# Tuning a minibinder against a DUF6593 protein

Our target is a DUF6593 domain-containing protein from Suillineae.

Here is the target sequence: MLPDHQSSRDDHDSELGQATLVNPAPPTSYFMTGTNLKNVTFYAHPGTPLYTITNDGKQTIVNDRRTPGRIAAIFHQREILPNTISFPERNGSAPISVQKWLRRTKLADGTTAFVMRTDYGPYVWKMISSHRQKVYAQCDLDRPIASCSFHTTLSNGKPVFLLEYDAEPLREDILVAYLLQRQRVMSEDRLIDVFVGSPAG

And here is the binder we start from: HRPPTPEEFAGSPLFRRLRARYAELLAEWRREQIAARGGESTPAEEAEDDEDVDDAYELFDRVFLTQRNMDRLIAWGRQ

Structure prediction before any mutation:
Amino acid sequence: MLPDHQSSRDDHDSELGQATLVNPAPPTSYFMTGTNLKNVTFYAHPGTPLYTITNDGKQTIVNDRRTPGRIAAIFHQREILPNTISFPERNGSAPISVQKWLRRTKLADGTTAFVMRTDYGPYVWKMISSHRQKVYAQCDLDRPIASCSFHTTLSNGKPVFLLEYDAEPLREDILVAYLLQRQRVMSEDRLIDVFVGSPAG
Amino acid sequence: HRPPTPEEFAGSPLFRRLRARYAELLAEWRREQIAARGGESTPAEEAEDDEDVDDAYELFDRVFLTQRNMDRLIAWGRQ
């Protein structure tokens, strides 16, 4: 946080406030264990789960482990229709279209991205490589607030998320958007299988 | 010889048949939404359904026009 002057407002404080940030806390690493998004644990420290993710083939449930009984989100996976999501513990708990919550868009440079709407405004997911996306405030596409790994293997001992400390209020939204994106590939495969008559071998 | 572009595949008879079938399924879905609402939709509900249908077509096009999936569909269509 750099809310006030370190020195005089009219001199070095103005230049320092323009030129550099105060030494920010390092990003927080988050990990996932489990397989195929069926039984996944999301955590920062071993032995202290923050969320568990379960999937019964029709629903994915994101369970909050720090608030007993709280369900952070429920995803409904549908073969050929738009997926829906609900947030049972938030205002407006009715299911909504994933496309409304995590909307595909074009950036000014023509790149396709996804916009996540949050209580803190819109945030953009941009693919940096085949296995990594970064998250930005829509108003500041030069400063990523999170970096998320999309490698096929979740449980490889490496962080899945790196979150800047000022992105911690967005952690749950980032997790939900991440899971929705990972499930998109599986939904796409099933959609093709419906129309071509048999599963690809 | 090269695989078709997404634009070229979008005009193919195979893609058109698959998309037409999807349109029929979406029409059925829309009728089910109206029925669940007691047979009528408010202007806001109609607008939401319009957006969902637009998103569904965008999803369908994206799924069926990716290079990986076009290759699968073309191979399947040849036998």

Every structure and binding outcome we discuss is a computational estimate, and none has been measured.

## 1. L59→Y

Against the target, the L59→Y mutant is predicted to perform better than its parent, the starting design. The leucine, in the binder's third helix, only grazes target Q99. Tyrosine reaches target L81, P82 and L191, and hydrogen-bonds to the backbone of S187. The larger ring probably helps by covering nonpolar surface that leucine misses here. This mutant becomes our parent.

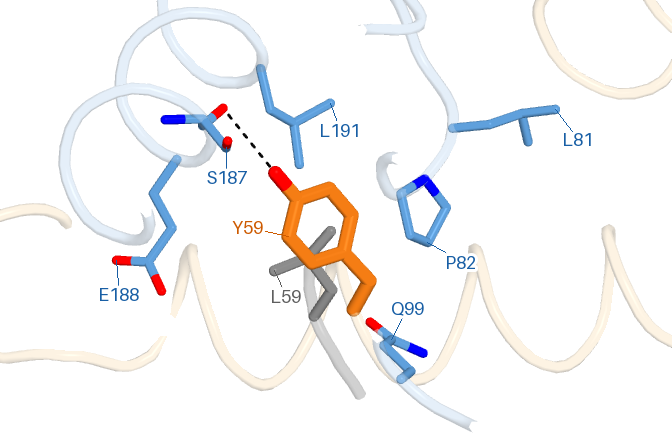
Here is L59→Y, with the old side chain in gray, the new one in orange, and target residues including L81, P82, S187 and L191 in blue. Each close-up shows one of several predicted models, with close polar atoms joined by dashes; a bond that most other predictions lack is treated as absent in the text.

## 2. Y59→N/R62→E

The Y59→N/R62→E mutant is expected to bind far less tightly than the parent. In helix 3, glutamate 62 replaces a like-charge encounter with target R104 by a salt bridge, but gives up arginine's bridge to target E188. Asparagine 59 also turns to R104, abandoning the nonpolar patch, and the binder shifts. The new polar contacts apparently cannot repay those losses, so we keep the parent.

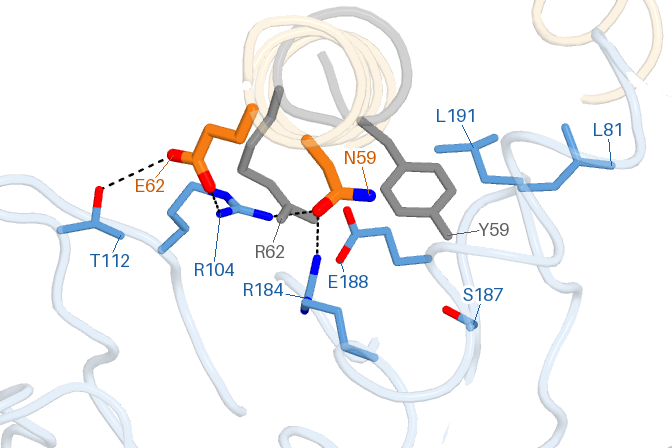
We see Y59→N/R62→E among target L81, R104, T112, E188 and L191.

## 3. L25→M/R62→D/V63→Y

In the L25→M/R62→D/V63→Y mutant, predicted recognition of the target is poorer than in the parent. Methionine 25, in helix 2, exchanges target I80 for L81 and F195. Aspartate 62 pairs with target R104 and K106 instead of E188, while tyrosine 63 loses valine's contact with target I192. The binder moves, and its R72 lets go of target D193. Extra bulk at 63 may disturb the fit, but we cannot separate the three effects.

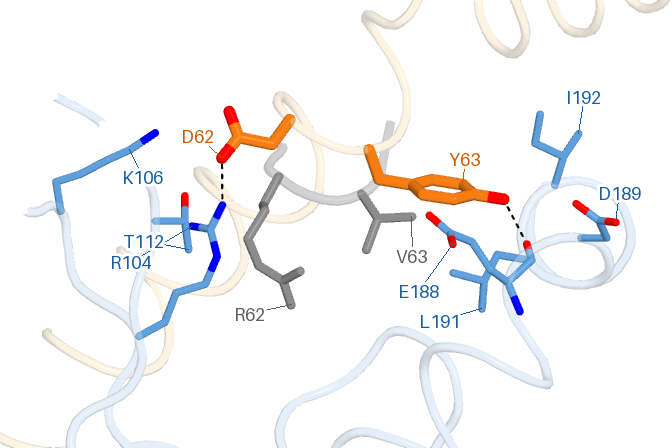
This view shows R62→D/V63→Y with target R104, K106, E188, L191 and I192.

## 4. D55→Y

Computationally, the binder carrying D55→Y binds unfavorably compared with the parent. This helix 3 position has a backbone hydrogen bond with target Q99, whereas the tyrosine simply rests against that residue. The pose also shifts, separating binder L25 from target I80 and binder V63 from target I192. A large ring seems hard to accommodate at this polar spot.

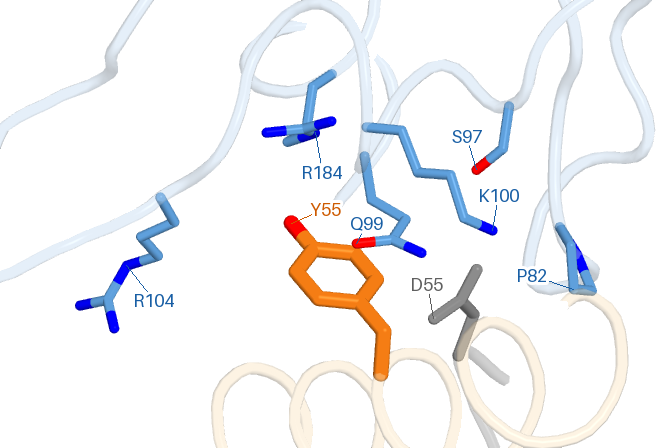
Here D55→Y appears beside target S97, Q99 and K100.

## 5. Y59→F/W76→F

The Y59→F/W76→F change hurts predicted binding. Without its hydroxyl, ring 59 keeps target L191 but leaves L81 and P82 to lie against R184, S187 and E188. In helix 4, phenylalanine 76 touches target V196 as tryptophan does, yet binder R68 and R72 lose their salt bridges to target D189. The hydroxyl may help position ring 59, although either substitution could be responsible.

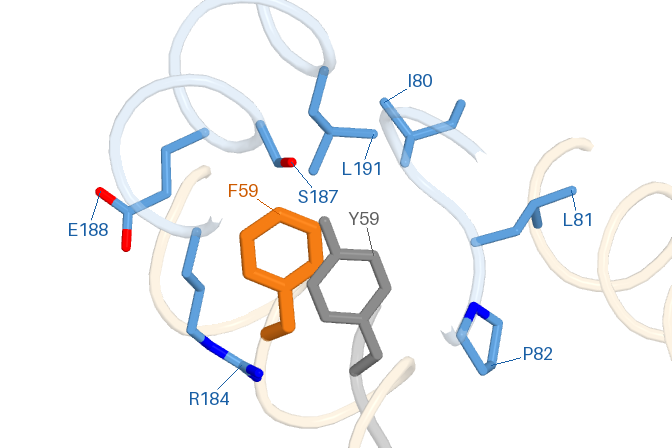
We look at Y59→F with target L81, P82, R184, S187, E188 and L191.

## 6. Y59→N

Against the target, the Y59→N mutant is predicted to perform far worse than the parent. Now we have the asparagine by itself, and it finds no lasting partner. It is probably too short and too polar to span target L81, P82 and L191. So this substitution alone is enough for a large loss, without the R62→E that accompanies it in mutant 2.

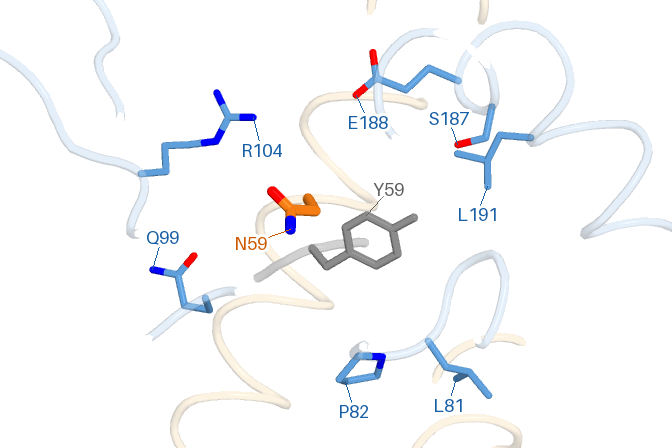
This is Y59→N, surrounded by target L81, P82, Q99, S187 and L191.

## 7. R72→H

The R72→H mutant is expected to bind far less tightly than the parent. From helix 4, the arginine forms salt bridges with target D189 and D193 and lies along I192. Histidine is shorter and mostly uncharged, so it plausibly serves this acidic patch poorly. But the prediction cannot place this mutant reliably on the target, and our explanation rests only on the parent's contacts.

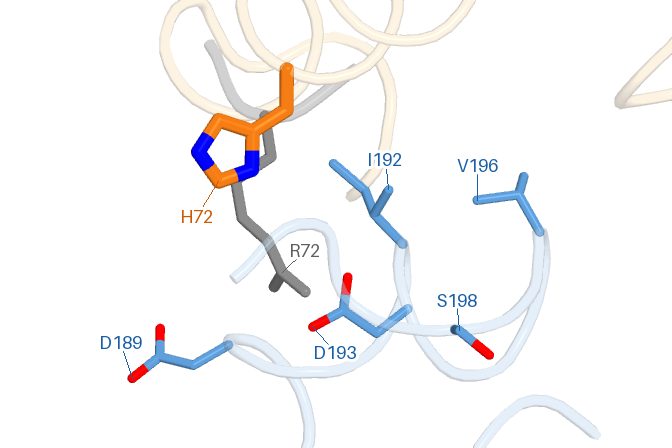
Here is R72→H with target D189, I192 and D193.

## 8. E51→D/D52→E

In the E51→D/D52→E mutant, predicted recognition of the target is greatly improved over the parent. Notice that these helix 3 neighbors keep their charges and their partners: 51 still pairs with target K100, and 52 with target R78. The gains appear nearby, where binder D55 hydrogen-bonds to target S97, binder A56 meets target L81, and binder Y59 meets target Q99.

Perhaps shortening one acid and lengthening the other lets the helix settle more snugly, though we cannot credit either alone. We carry both forward in the new parent.

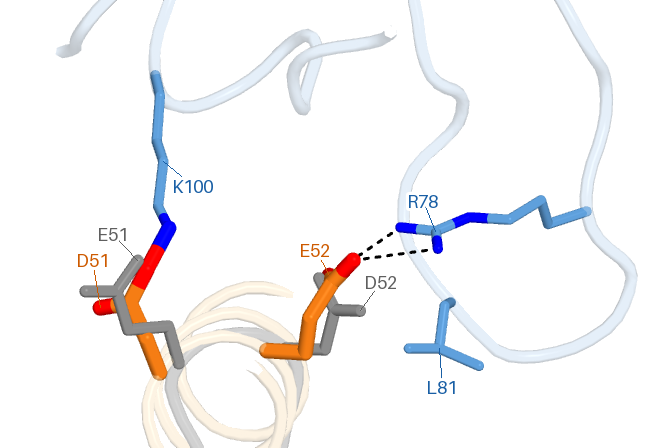
We see E51→D/D52→E with target R78, L81 and K100.

## 9. E48→Q/F64→M/N69→A

Computationally, the binder carrying E48→Q/F64→M/N69→A binds favorably compared with the parent. In helix 3, position 48 has no regular target partner before or after, and methionine 64 covers target L191, I192 and F195 just as phenylalanine does. Alanine 69, in helix 4, stays against target I192. Meanwhile, binder R68 gains a salt bridge to target E188, and binder W76 reaches target F195.

A flexible methionine and a small, helix-favoring alanine may ease the packing, but the credit belongs to the set. This is now our parent.

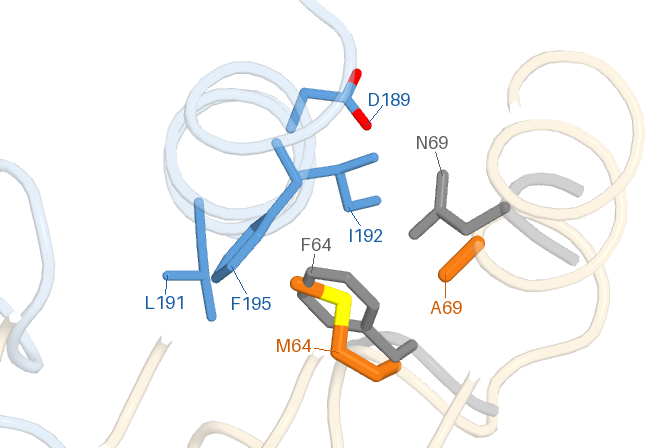
This view shows F64→M/N69→A with target D189, L191, I192 and F195.

## 10. P13→A/T66→S/Q67→P

The P13→A/T66→S/Q67→P change is roughly neutral for predicted binding. These positions lie in helix 2, a loop and helix 4, respectively, and none engages the target consistently in either version, which may explain the tolerance. Binder R68, L73 and W76 shed some contacts at no evident cost. We stay with the parent.

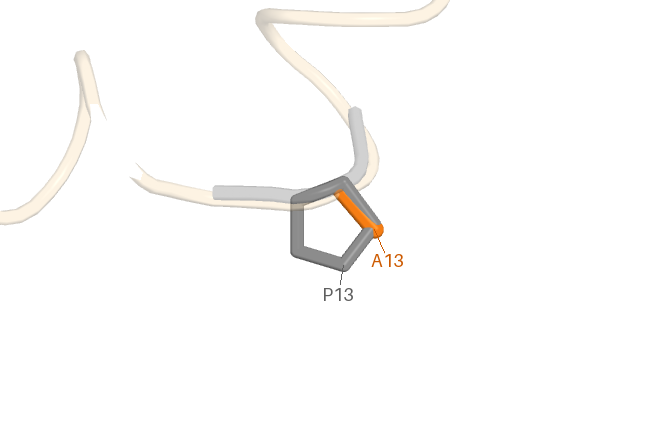
Here is P13→A, with no target residue near enough to draw.

## 11. Y59→K

Against the target, the Y59→K mutant is predicted to perform far worse than the parent. Lysine hydrogen-bonds to target S187 and lies beside E188, but surrenders the ring's contacts with L81, P82, Q99 and L191. Binder E52 also loses its bridge to target R78. Length, it seems, is no replacement for a broad aromatic face.

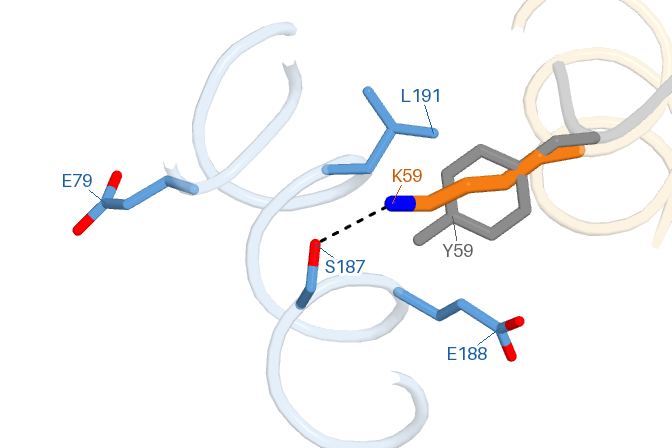
We see Y59→K near target E79, S187, E188 and L191, with the old binder overlaid on the new pose.

## 12. Y59→T/V63→Y/R68→L

The Y59→T/V63→Y/R68→L mutant is expected to bind far less tightly than the parent. Threonine 59 retains only target P82. Tyrosine 63, despite its size, loses target L191 and I192 and keeps only E188. Leucine 68 cannot form the arginine's salt bridges to target E188 and D189. Both packing and charge pairing suffer, and any of the three substitutions could contribute.

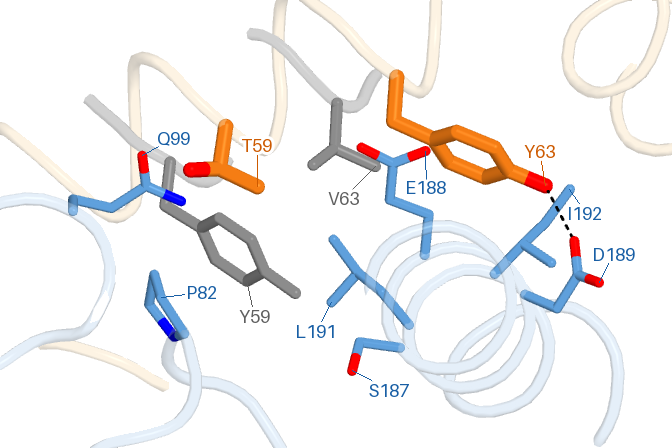
Here Y59→T/V63→Y appears with target P82, Q99, E188, L191 and I192.

## 13. W76→M

In the W76→M mutant, predicted recognition of the target is about equal to that of the parent. Methionine holds on to target V196 while losing F195, and binder L73 parts from target I192. This end of helix 4 apparently can manage with a smaller nonpolar side chain. With nothing gained, we keep the tryptophan.

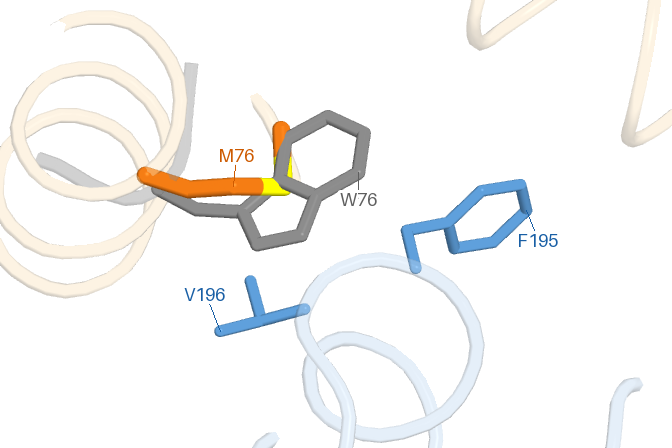
This is W76→M beside target F195 and V196.

## 14. Y22→W/Y59→L/M64→Y

Computationally, the binder carrying Y22→W/Y59→L/M64→Y binds very unfavorably compared with the parent. Tryptophan 22, in helix 2, preserves the nonpolar contacts but drops the hydrogen bond to the backbone of target I80. Tyrosine 64 keeps its neighbors and adds a hydrogen bond to the backbone of target L191. Leucine 59 loses target L81 and Q99, and binder D55 loses hydrogen bonds to target S97 and Q99. Mutant 1 makes the leucine a reasonable suspect, without clearing the other two.

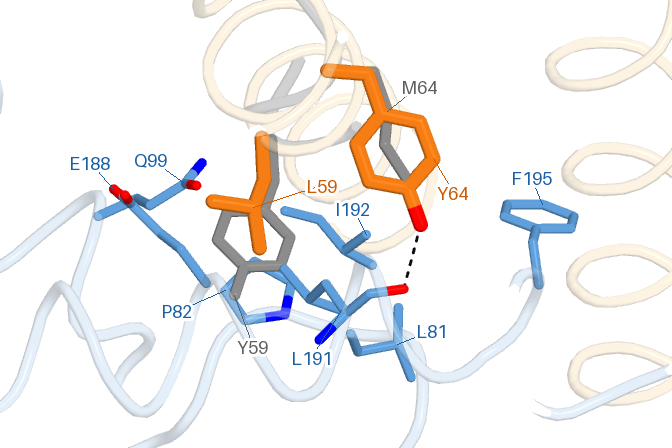
We look at Y59→L/M64→Y among target L81, P82, Q99, L191, I192 and F195.

## 15. Y22→A/R68→Y/A69→I

The Y22→A/R68→Y/A69→I change badly hurts predicted binding. Alanine 22 still touches target F195 but no longer reaches I80 or L191. Tyrosine 68 merely brushes target E188, with the salt bridges gone. Isoleucine 69 stays on target I192, while binder R72 and L73 come away from it, possibly crowded out. We cannot say which loss matters most.

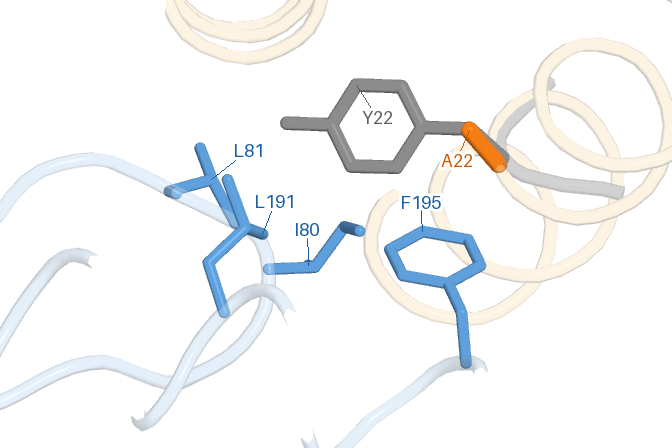
This view shows Y22→A with target I80, L81, L191 and F195.

## 16. Y22→F/Y59→N/V63→E

Against the target, the Y22→F/Y59→N/V63→E mutant is predicted to perform far worse than the parent. Phenylalanine 22 keeps its packing but lacks the hydrogen bond to target I80, and asparagine 59 retains only target P82. Glutamate 63 trades valine's close fit for glancing contacts and brings a negative charge near target E188. Given mutant 6, the asparagine might be enough to explain this result.

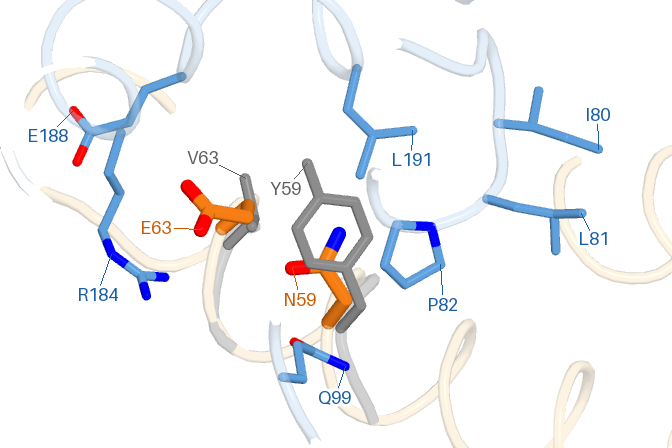
Here is Y59→N/V63→E with target L81, P82, R184, E188 and L191.

## 17. A69→E/R72→M

The A69→E/R72→M mutant is expected to bind less tightly than the parent. Both helix 4 positions still touch target I192. However, glutamate 69 sits near the like charges of target E188 and D189, and methionine 72 forfeits the salt bridges to target D189 and D193. A poorer charge match is the likely cause, and we keep the parent.

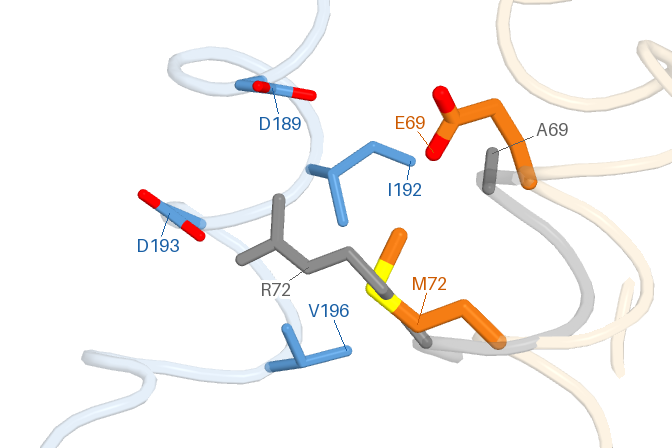
We see A69→E/R72→M with target D189, I192, D193 and V196.

## What this target wants from a binder

Our best design is mutant 9, which carries E48→Q/E51→D/D52→E/Y59 in place of L59, together with F64→M/N69→A. It is predicted to bind far better than the starting design, with a confidently modelled interface.

Here is its sequence: HRPPTPEEFAGSPLFRRLRARYAELLAEWRREQIAARGGESTPAEEAQDDDEVDDAYEYFDRVMLTQRAMDRLIAWGRQ

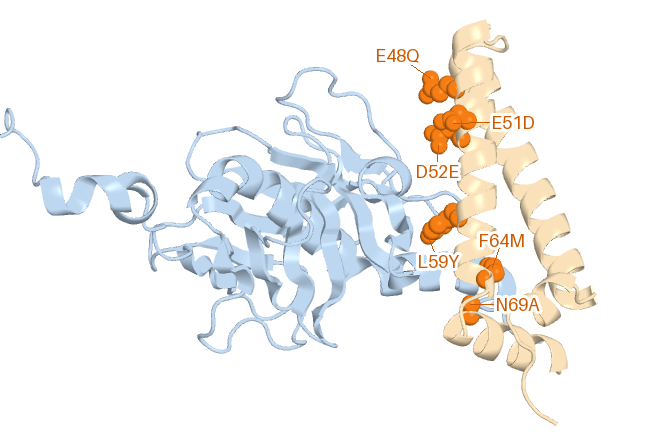
In the whole complex, the target is pale blue, the binder is pale orange, and side chains that differ from the start are orange spheres.

So what do the predictions favor? Most clearly, they favor tyrosine at binder position 59, spanning target L81, P82, Q99 and L191. It beats leucine, asparagine and lysine in single substitutions. Around it, binder Y22, V63 and M64 cover the nonpolar surface of target I80, L191, I192 and F195, with a small alanine at 69, although our evidence for these comes only from combined substitutions.

Flanking that core, the predictions favor matching charges. Binder R68 and R72 face the target's acidic E188, D189 and D193, with the more direct evidence for R72. Binder D51 and E52 pair with target K100 and R78, and there side-chain length matters even when the charge is unchanged. Binder D55 supplies hydrogen bonds to target S97 and Q99, while position 76 accepts either tryptophan or methionine.

The predictions argue against replacing binder Y59, removing the charge at 72, or putting a bulky ring at 55. More tentatively, they argue against tyrosine at 63 and against acids at 63 or 69, beside the target's own acidic patch.